A tyrosine on one of the target's helices lies at the centre of this site, with a glutamate next to it and a loop nearby. The target is a putative bacterial nucleotidyltransferase with an HDIG domain, and the binder is a 73-residue minibinder.

Target sequence: MASAGTSDLAQKSVSDALRATVRRELQPELDEIGSETLRDQVVEAWAVAIAHTSFTCIGDLRASGMWHSDRLIRGTQADHLRGVAAIALQIAAVLKRQFPELPVDRDILVAGALCHDVGKPYEYDPEKRAQRKAQPSRAGWPLFRHPPYGMHVCLTVGLPDEVAQIALGHSYEGEVLARSPECTIVHYADKSYWQTLRISGLMIDDYTDEVGA

Starting binder: MKTNDEILDLGEKVFAAMDEDDPPKDPDDTISIAVVYDGEIFFVRRQYDPKTGIITLSLFDSNGTFLAERIIK

This is the structural model for those sequences.
């Protein structure tokens, strides 16, 4: 037993109640995924990610693109995930009408859009952030952003590599790697979501320079 | 050696893009990104000192072994 006492992502018990809550939070876009196995894996990824934190559902996470920057005037991360998936589907539909040979897998696209931020429970958890501040650089590794952590969650629950790549590559990390077509669509759907709402005055900037606890 | 510098260049590019949108503000806001280089995953940690404006990038391999550091004024 190598890392005895170390919390493994896959070893935390996940209740059926949490799975049911997550599944409800991701509808109706979750049902745009045709594969039942893939839908179950998307649910499991979020349930596992949440179970390892002080959050109790996706709706506990504030809808912000950055940890303590601006947030939506209403809604949660669940609304953001569904919104990005819906936008991504529209982008793909338009492009497929003009280029039927577009190499975009609809199931991967929707699963990737719904999972793109699955690392945020880890990144945003106030308990984990406090623990990291107390031990900022243990053995040369620091707190991860949600894209690399989200990739880890996706792979842990058995999601396809293509979905895990969307988690890794949807944000700034993707600027230095070759994004898949699905990752590219999710990236721009995500950026369109945040930037349009920000410039439209539909976000609240409630960050303070003096970090409260 | 030269590879470490190339990976740090990529990490610096990622953090510069992040900072253009949301400049660092919290002195304890240590955060890591992932960089894929030649089929391997590396981590680049950015530390920011608001008193001096100094940014330190630290490069780690996938096992968390420190490889290199870069100071950005």
């Amino acid at each position: 037993m190598a890392s005895a006492g170390t919390s493994d992502l896959a070893q935390k018990s996940v209740s059926d109640a949490l799975r049911a809550t997550v599944r409800r939070e991701l509808q109706p876009e979750l049902d745009e995924i045709g594969s039942e196995t893939l839908r179950d894996q998307v649910v499991e990824a979020w349930a596992v990610a949440i179970a390892h934190t002080s959050f109790t559902c996706i709706g506990d996470l504030r809808a912000s693109g950055m940890w303590h920057s601006d947030r939506l005037i209403r809604g949660t991360q669940a609304d953001h995930l569904r919104g990005v998936a819906a936008i991504a589907l529209q982008i793909a539909a338009v492009l497929k009408r003009q280029f039927p040979e577009l190499p975009v897998d609809r199931d991967i696209l929707v699963a990737g859009a719904l999972c793109h931020d699955v690392g945020k429970p880890y990144e945003y958890d106030p308990e984990k952030r406090a623990q990291r501040k107390a031990q900022p650089s243990r053995a040369g590794w620091p707190l991860f952003r949600h894209p690399p952590y989200g990739m880890h969650v996706c792979l842990t629950v058995g999601l396809p590599d293509e979905v895990a790549q969307i988690a890794l590559g949807h944000s700034y990390e993707g600027e230095v790697l070759a994004r898949s077509p699905e990752c590219t669509i999710v990236h721009y759907a995500d950026k369109s979501y945040w930037q349009t709402l920000r410039i439209s005055g539909l976000m609240i900037d409630d960050y303070t320079d003096e970090v409260g606890a | 050696m030269k590879t470490n510098d190339e990976i740090l260049d990529l990490g610096e590019k990622v953090f510069a893009a992040m900072d253009e949108d949301d400049p660092p503000k919290d002195p304890d806001d240590t955060i890591s990104i992932a960089v894929v280089y030649d089929g391997e995953i590396f981590f680049v940690r950015r530390q920011y000192d608001p008193k001096t404006g100094i940014i330190t990038l630290s490069l780690f391999d996938s096992n968390g072994t420190f490889l290199a550091e870069r100071i950005i004024k």

The binder's first helix lies against that tyrosine, Y172, and against the target's E173 and V176. Its first strand makes backbone hydrogen bonds with the target's loop residues L143 and R145. Each variant changes one binder residue in the running best. All structures and outcomes here are computational predictions, assessed at the interface rather than measured.

## R45K

With R45K, the predicted association with the target seems to hold. This second-strand arginine only grazes the target's S137 and G140, and lysine makes no consistent contact. A salt bridge from binder D29 to target R129 disappears at no apparent cost. The change is not kept.

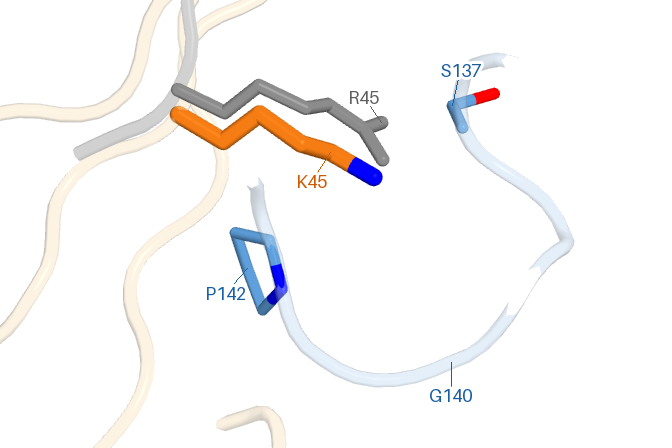
R45K near target S137, G140 and P142, with the old side chain gray, the new one orange and target residues blue. Each close-up shows one of several predicted models, with close polar atoms joined by dashes; the text follows the consensus of the predictions, so the two can differ.

## A34Y

Judged against the running best, A34Y confers diminished predicted binding. The first-strand alanine rests on the target's P148, whereas the tyrosine variant cannot be placed with confidence. There is probably too little room for a ring, and alanine stays.

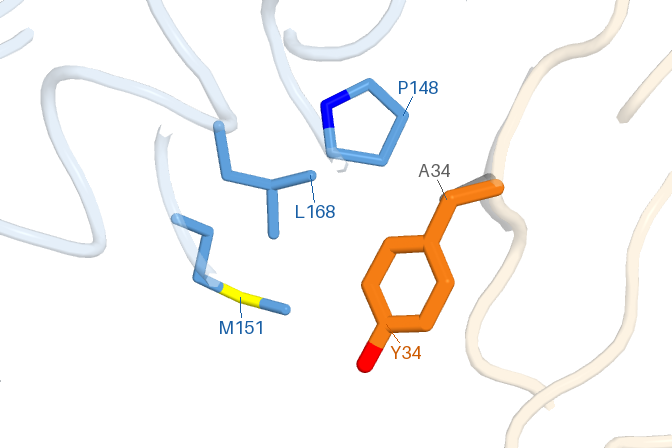
A34Y with target P148, M151 and L168.

## K25A

When K25A is introduced, modelled binding is weakened. This loop lysine lies against the target's Y207, while alanine only brushes W67, H68 and Y207. The D29 salt bridge also goes, and new packing by binder F43 and R45 does not compensate. Lysine is retained, its long side chain perhaps supplying useful reach.

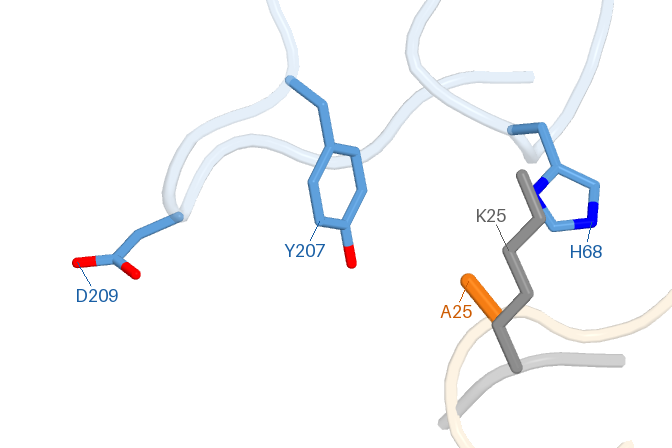
K25A with target H68, Y207 and D209.

## V14M

The V14M variant is set against the running best, and its predicted binding is far inferior. Valine on the first helix nestles among the target's Y172, E173 and V176. Methionine yields no reliable binding geometry, which suggests that a longer side chain overfills this spot. Valine remains.

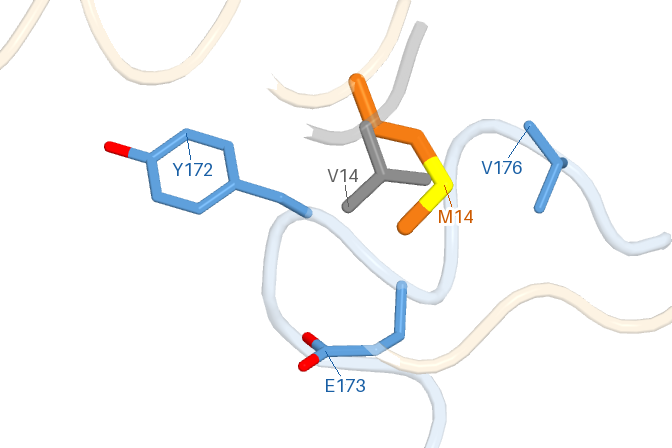
V14M with target Y172, E173 and V176.

## R45S

With R45S, the computed association appears to hold. Arginine's faint contact with the target's S137 and G140 gives way to serine's equally faint contact with P142. Neither length nor charge seems to matter much here, and the running best stands.

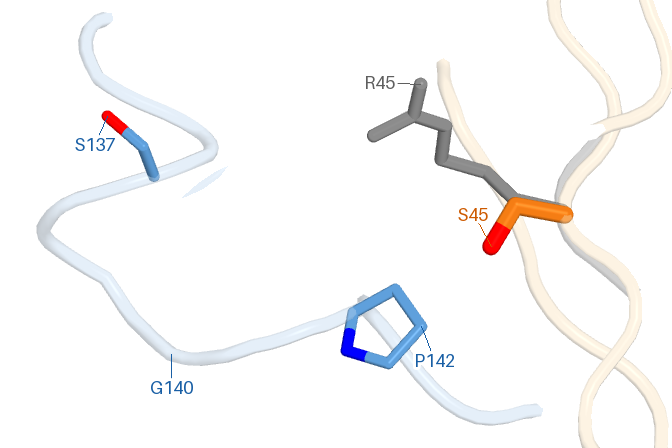
R45S with target S137, G140 and P142.

## G64N

Judged against the running best, G64N makes no real difference to predicted binding. The loop glycine skims the target's W141, while asparagine settles against G140. The D29 salt bridge is again lost. An added contact need not bring a net gain, and the change is set aside.

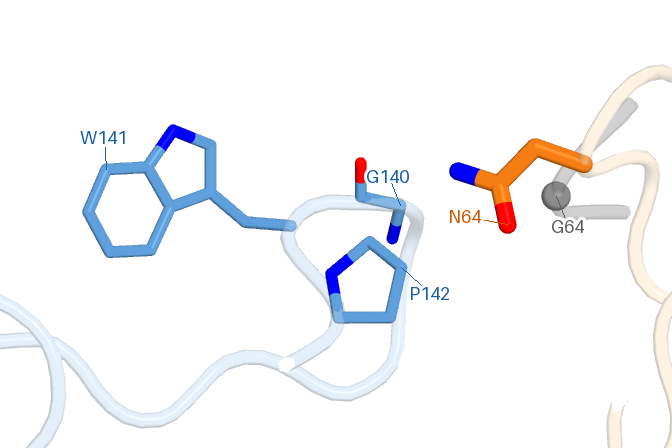
G64N with target G140, W141 and P142.

## I33V

When I33V is introduced, predicted binding is improved. Isoleucine on the first strand meets the target's R145 and E173; valine, one carbon smaller, keeps only E173. Binder F43 gains packing against target P148, while binder S32 loses it against F144. The smaller residue may let the sheet settle more comfortably while keeping the branched shape that suits a strand. I33V is carried forward.

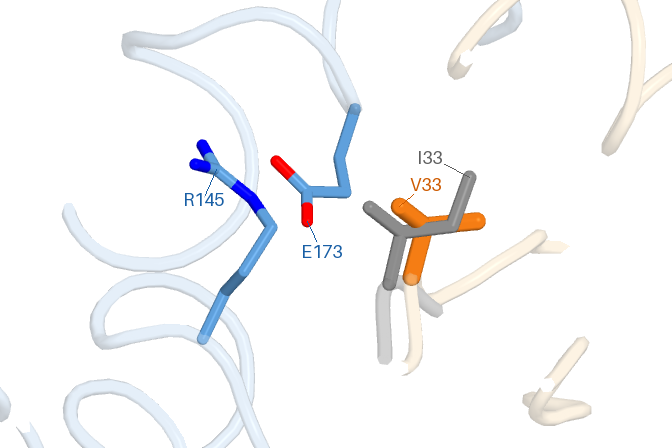
I33V with target R145 and E173.

## P27E

The P27E variant is compared with the running best, and its modelled binding is indistinguishable. The loop proline has no lasting contact, and glutamate only just reaches the target's Y207. The position seems peripheral, and proline stays.

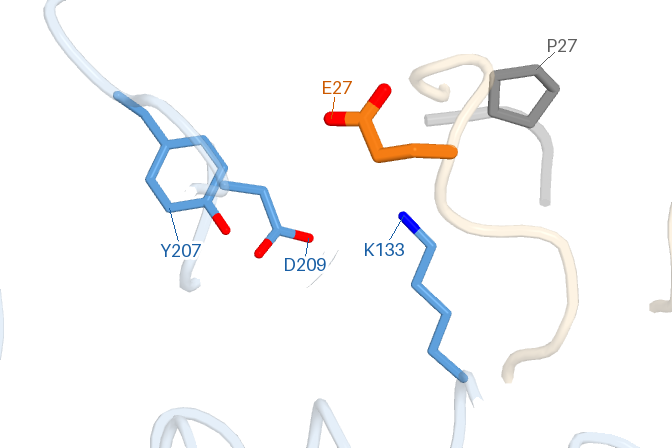
P27E with target K133, Y207 and D209, the old binder laid onto the new pose.

## V36D

With V36D, the predicted association deteriorates sharply. This first-strand valine lightly touches the target's L168 and L177, and the aspartate variant has no dependable pose. A carboxylate beside leucines would likely shed water without finding a polar partner, and aspartate also suits strands poorly. The change is dropped.

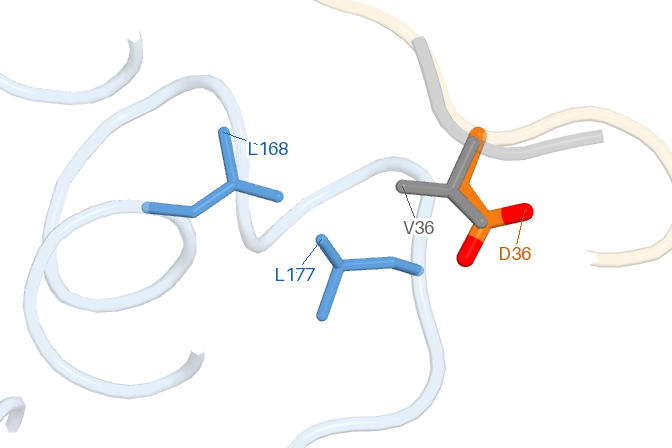
V36D with target L168 and L177.

## V14K

Judged against the running best, V14K confers greatly diminished predicted binding. Valine's fit against the target's Y172, E173 and V176 gives way to an uncertain pose, even though lysine could in principle pair with E173. Neutral methionine fares similarly, so length and shape are a likelier shared cause than charge. Valine is kept.

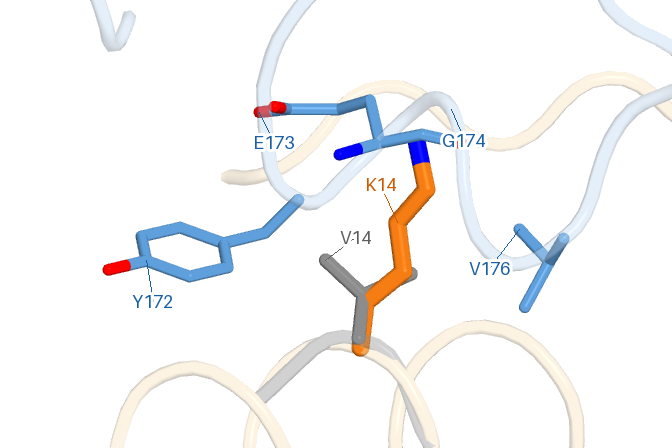
V14K with target Y172, E173, G174 and V176, the variant laid onto the earlier design's pose.

## D21M

When D21M is introduced, computed binding is weakened. This first-helix aspartate both leans on the target's Y172 and hydrogen-bonds to it; methionine keeps only the packing. Binder D22 picks up a hydrogen bond to Y172, and binder V36 packs against target L177, but these do not make up the difference. A short polar side chain appears to suit the position, and aspartate stays.

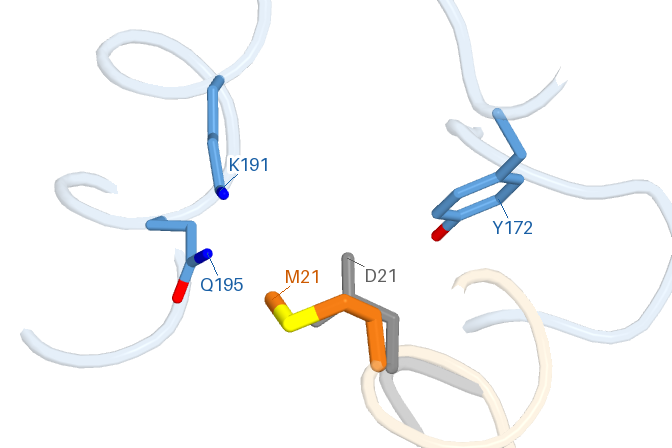
D21M with target Y172, K191 and Q195.

## F60W

The F60W variant is set against the running best, and its predicted binding is superior. Phenylalanine on the third strand makes no persistent contact, whereas tryptophan reaches the target's A139. The larger ring plausibly extends the nonpolar interface at its edge. F60W joins I33V in the running best.

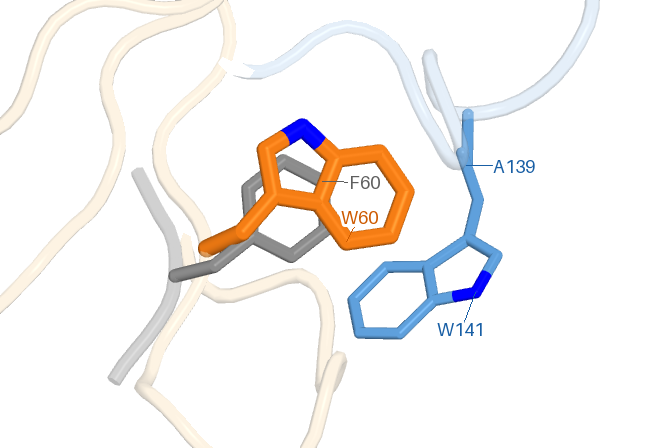
F60W with target A139 and W141.

## D29A

With D29A, the modelled association seems to hold. In the running best, this loop aspartate lies against the target's W67, and alanine has no regular partner. Like its earlier salt bridge, this contact appears dispensable. The change is not adopted.

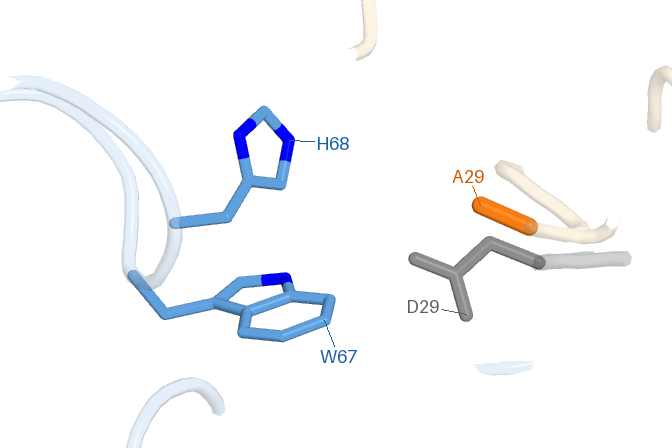
D29A with target W67 and H68.

## D22Y

Judged against the running best, D22Y confers improved predicted binding. Aspartate, in the loop just after the first helix, packs only against the target's M66. Tyrosine spreads across G65, M66, S69 and Y172 and hydrogen-bonds to R198. A broad ring tipped with a hydroxyl seems well matched to this mixed surface, offering both packing and a polar bond. D22Y is carried forward.

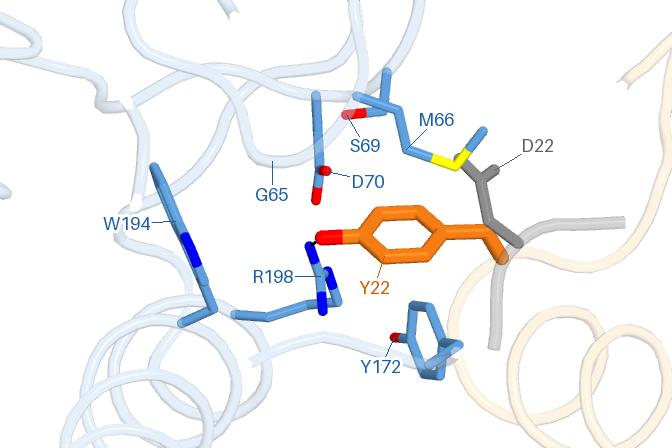
D22Y with target G65, M66, S69, Y172 and R198.

## V33Y

When V33Y is introduced, predicted binding is severely weakened. Valine now only grazes the target's R145 and E173. Tyrosine presses on E173, but binder F43 loses its packing against target P148, the contact gained with I33V. Bulk here probably props the sheet away from the target, consistent with valine outperforming isoleucine. Valine stays.

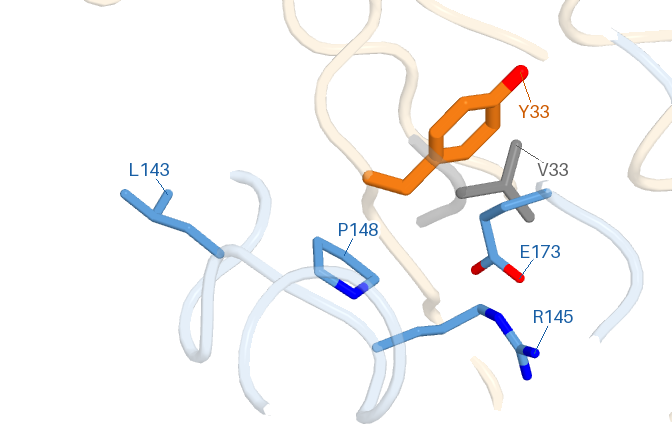
V33Y with target L143, R145, P148 and E173.

## R45Y

The R45Y variant is compared with the running best, and its computed binding is about the same. Arginine by now lies against the target's W141 and P142, and tyrosine keeps only P142. With lysine and serine also neutral, the position looks tolerant. Arginine remains.

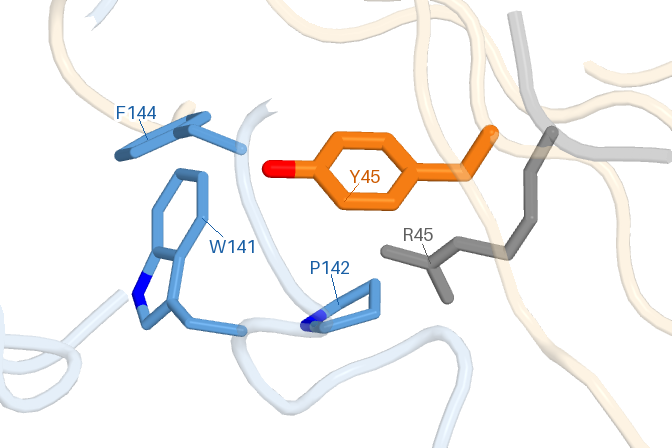
R45Y with target W141, P142 and F144.

## M18F

With M18F, the predicted association seems to deteriorate. Both side chains pack from the first helix against the target's M66, R145 and Y172, but binder Y22 loses its hydrogen bond to target R198. A rigid ring may disturb neighbours that flexible methionine accommodates. Methionine is retained.

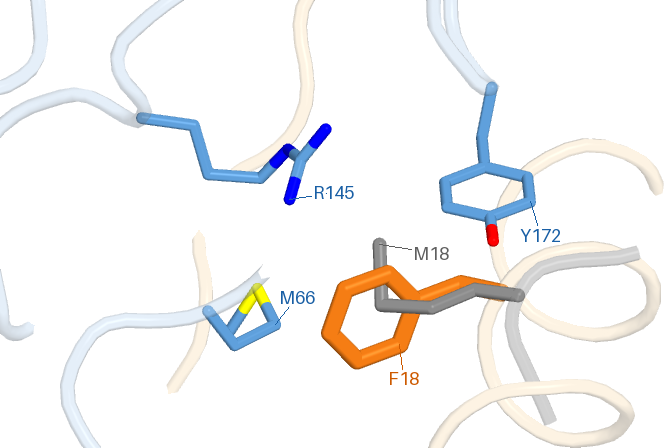
M18F with target M66, R145 and Y172.

## D21E

Judged against the running best, D21E confers diminished modelled binding. Aspartate here packs against the target's Y172, hydrogen-bonds to Y172 and Q195, and forms a salt bridge with K191. Glutamate loses only the Q195 bond and adds a salt bridge to R198, while binder S32 gains hydrogen bonds to the target's backbone at L143 and R145. These contacts do not readily explain the decline, though both glutamate and methionine may simply be too long. Aspartate stays.

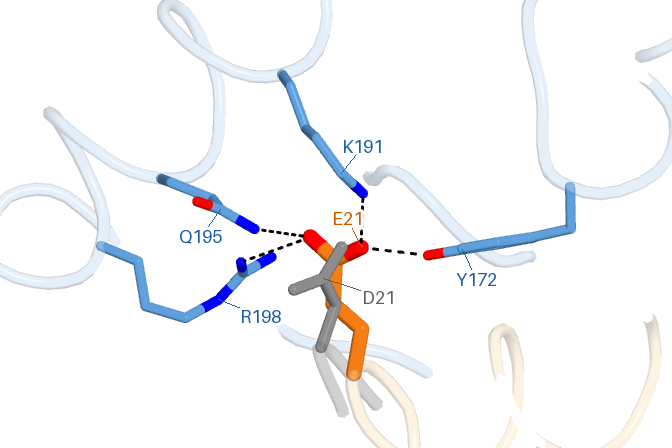
D21E with target Y172, K191, Q195 and R198.

## The resulting design

The best design overall combines I33V, F60W and D22Y. It is predicted to bind far better than the starting binder, and its interface is modelled with confidence.

Final binder: MKTNDEILDLGEKVFAAMDEDYPPKDPDDTISVAVVYDGEIFFVRRQYDPKTGIITLSLWDSNGTFLAERIIK

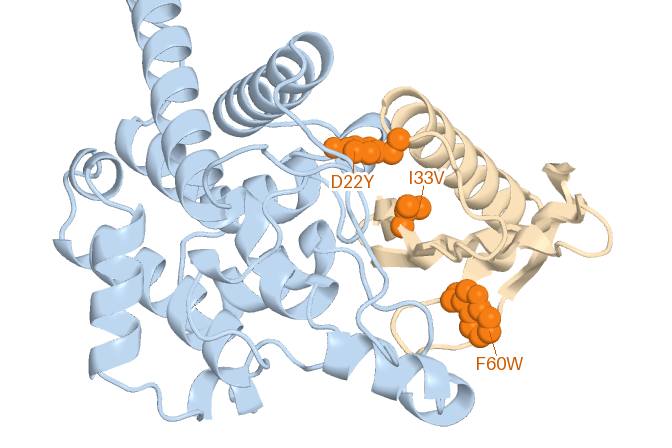
The whole final complex, with the target pale blue, the binder pale orange and side chains that differ from the start as orange spheres.

## What the target asks of a binder

The predictions favor a binder that surrounds the target's Y172. On the binder's helix, that means a compact valine at 14, a flexible methionine at 18 and a short aspartate at 21, within reach of target K191 and Q195. Just beyond, a tyrosine at 22 covers target G65, M66 and S69 and bonds to R198, and lysine is preferred to alanine at 25.

On the binder's sheet, the predictions favor small nonpolar residues at 33 and 34, with F43 resting on target P148, valine at 36 near the target's leucines, and tryptophan at 60. Binder positions 27, 29, 45 and 64 tolerate the changes tried. The changes to avoid are longer side chains at 14 or 21, aromatic rings at 18, 33 or 34, and a negative charge at 36.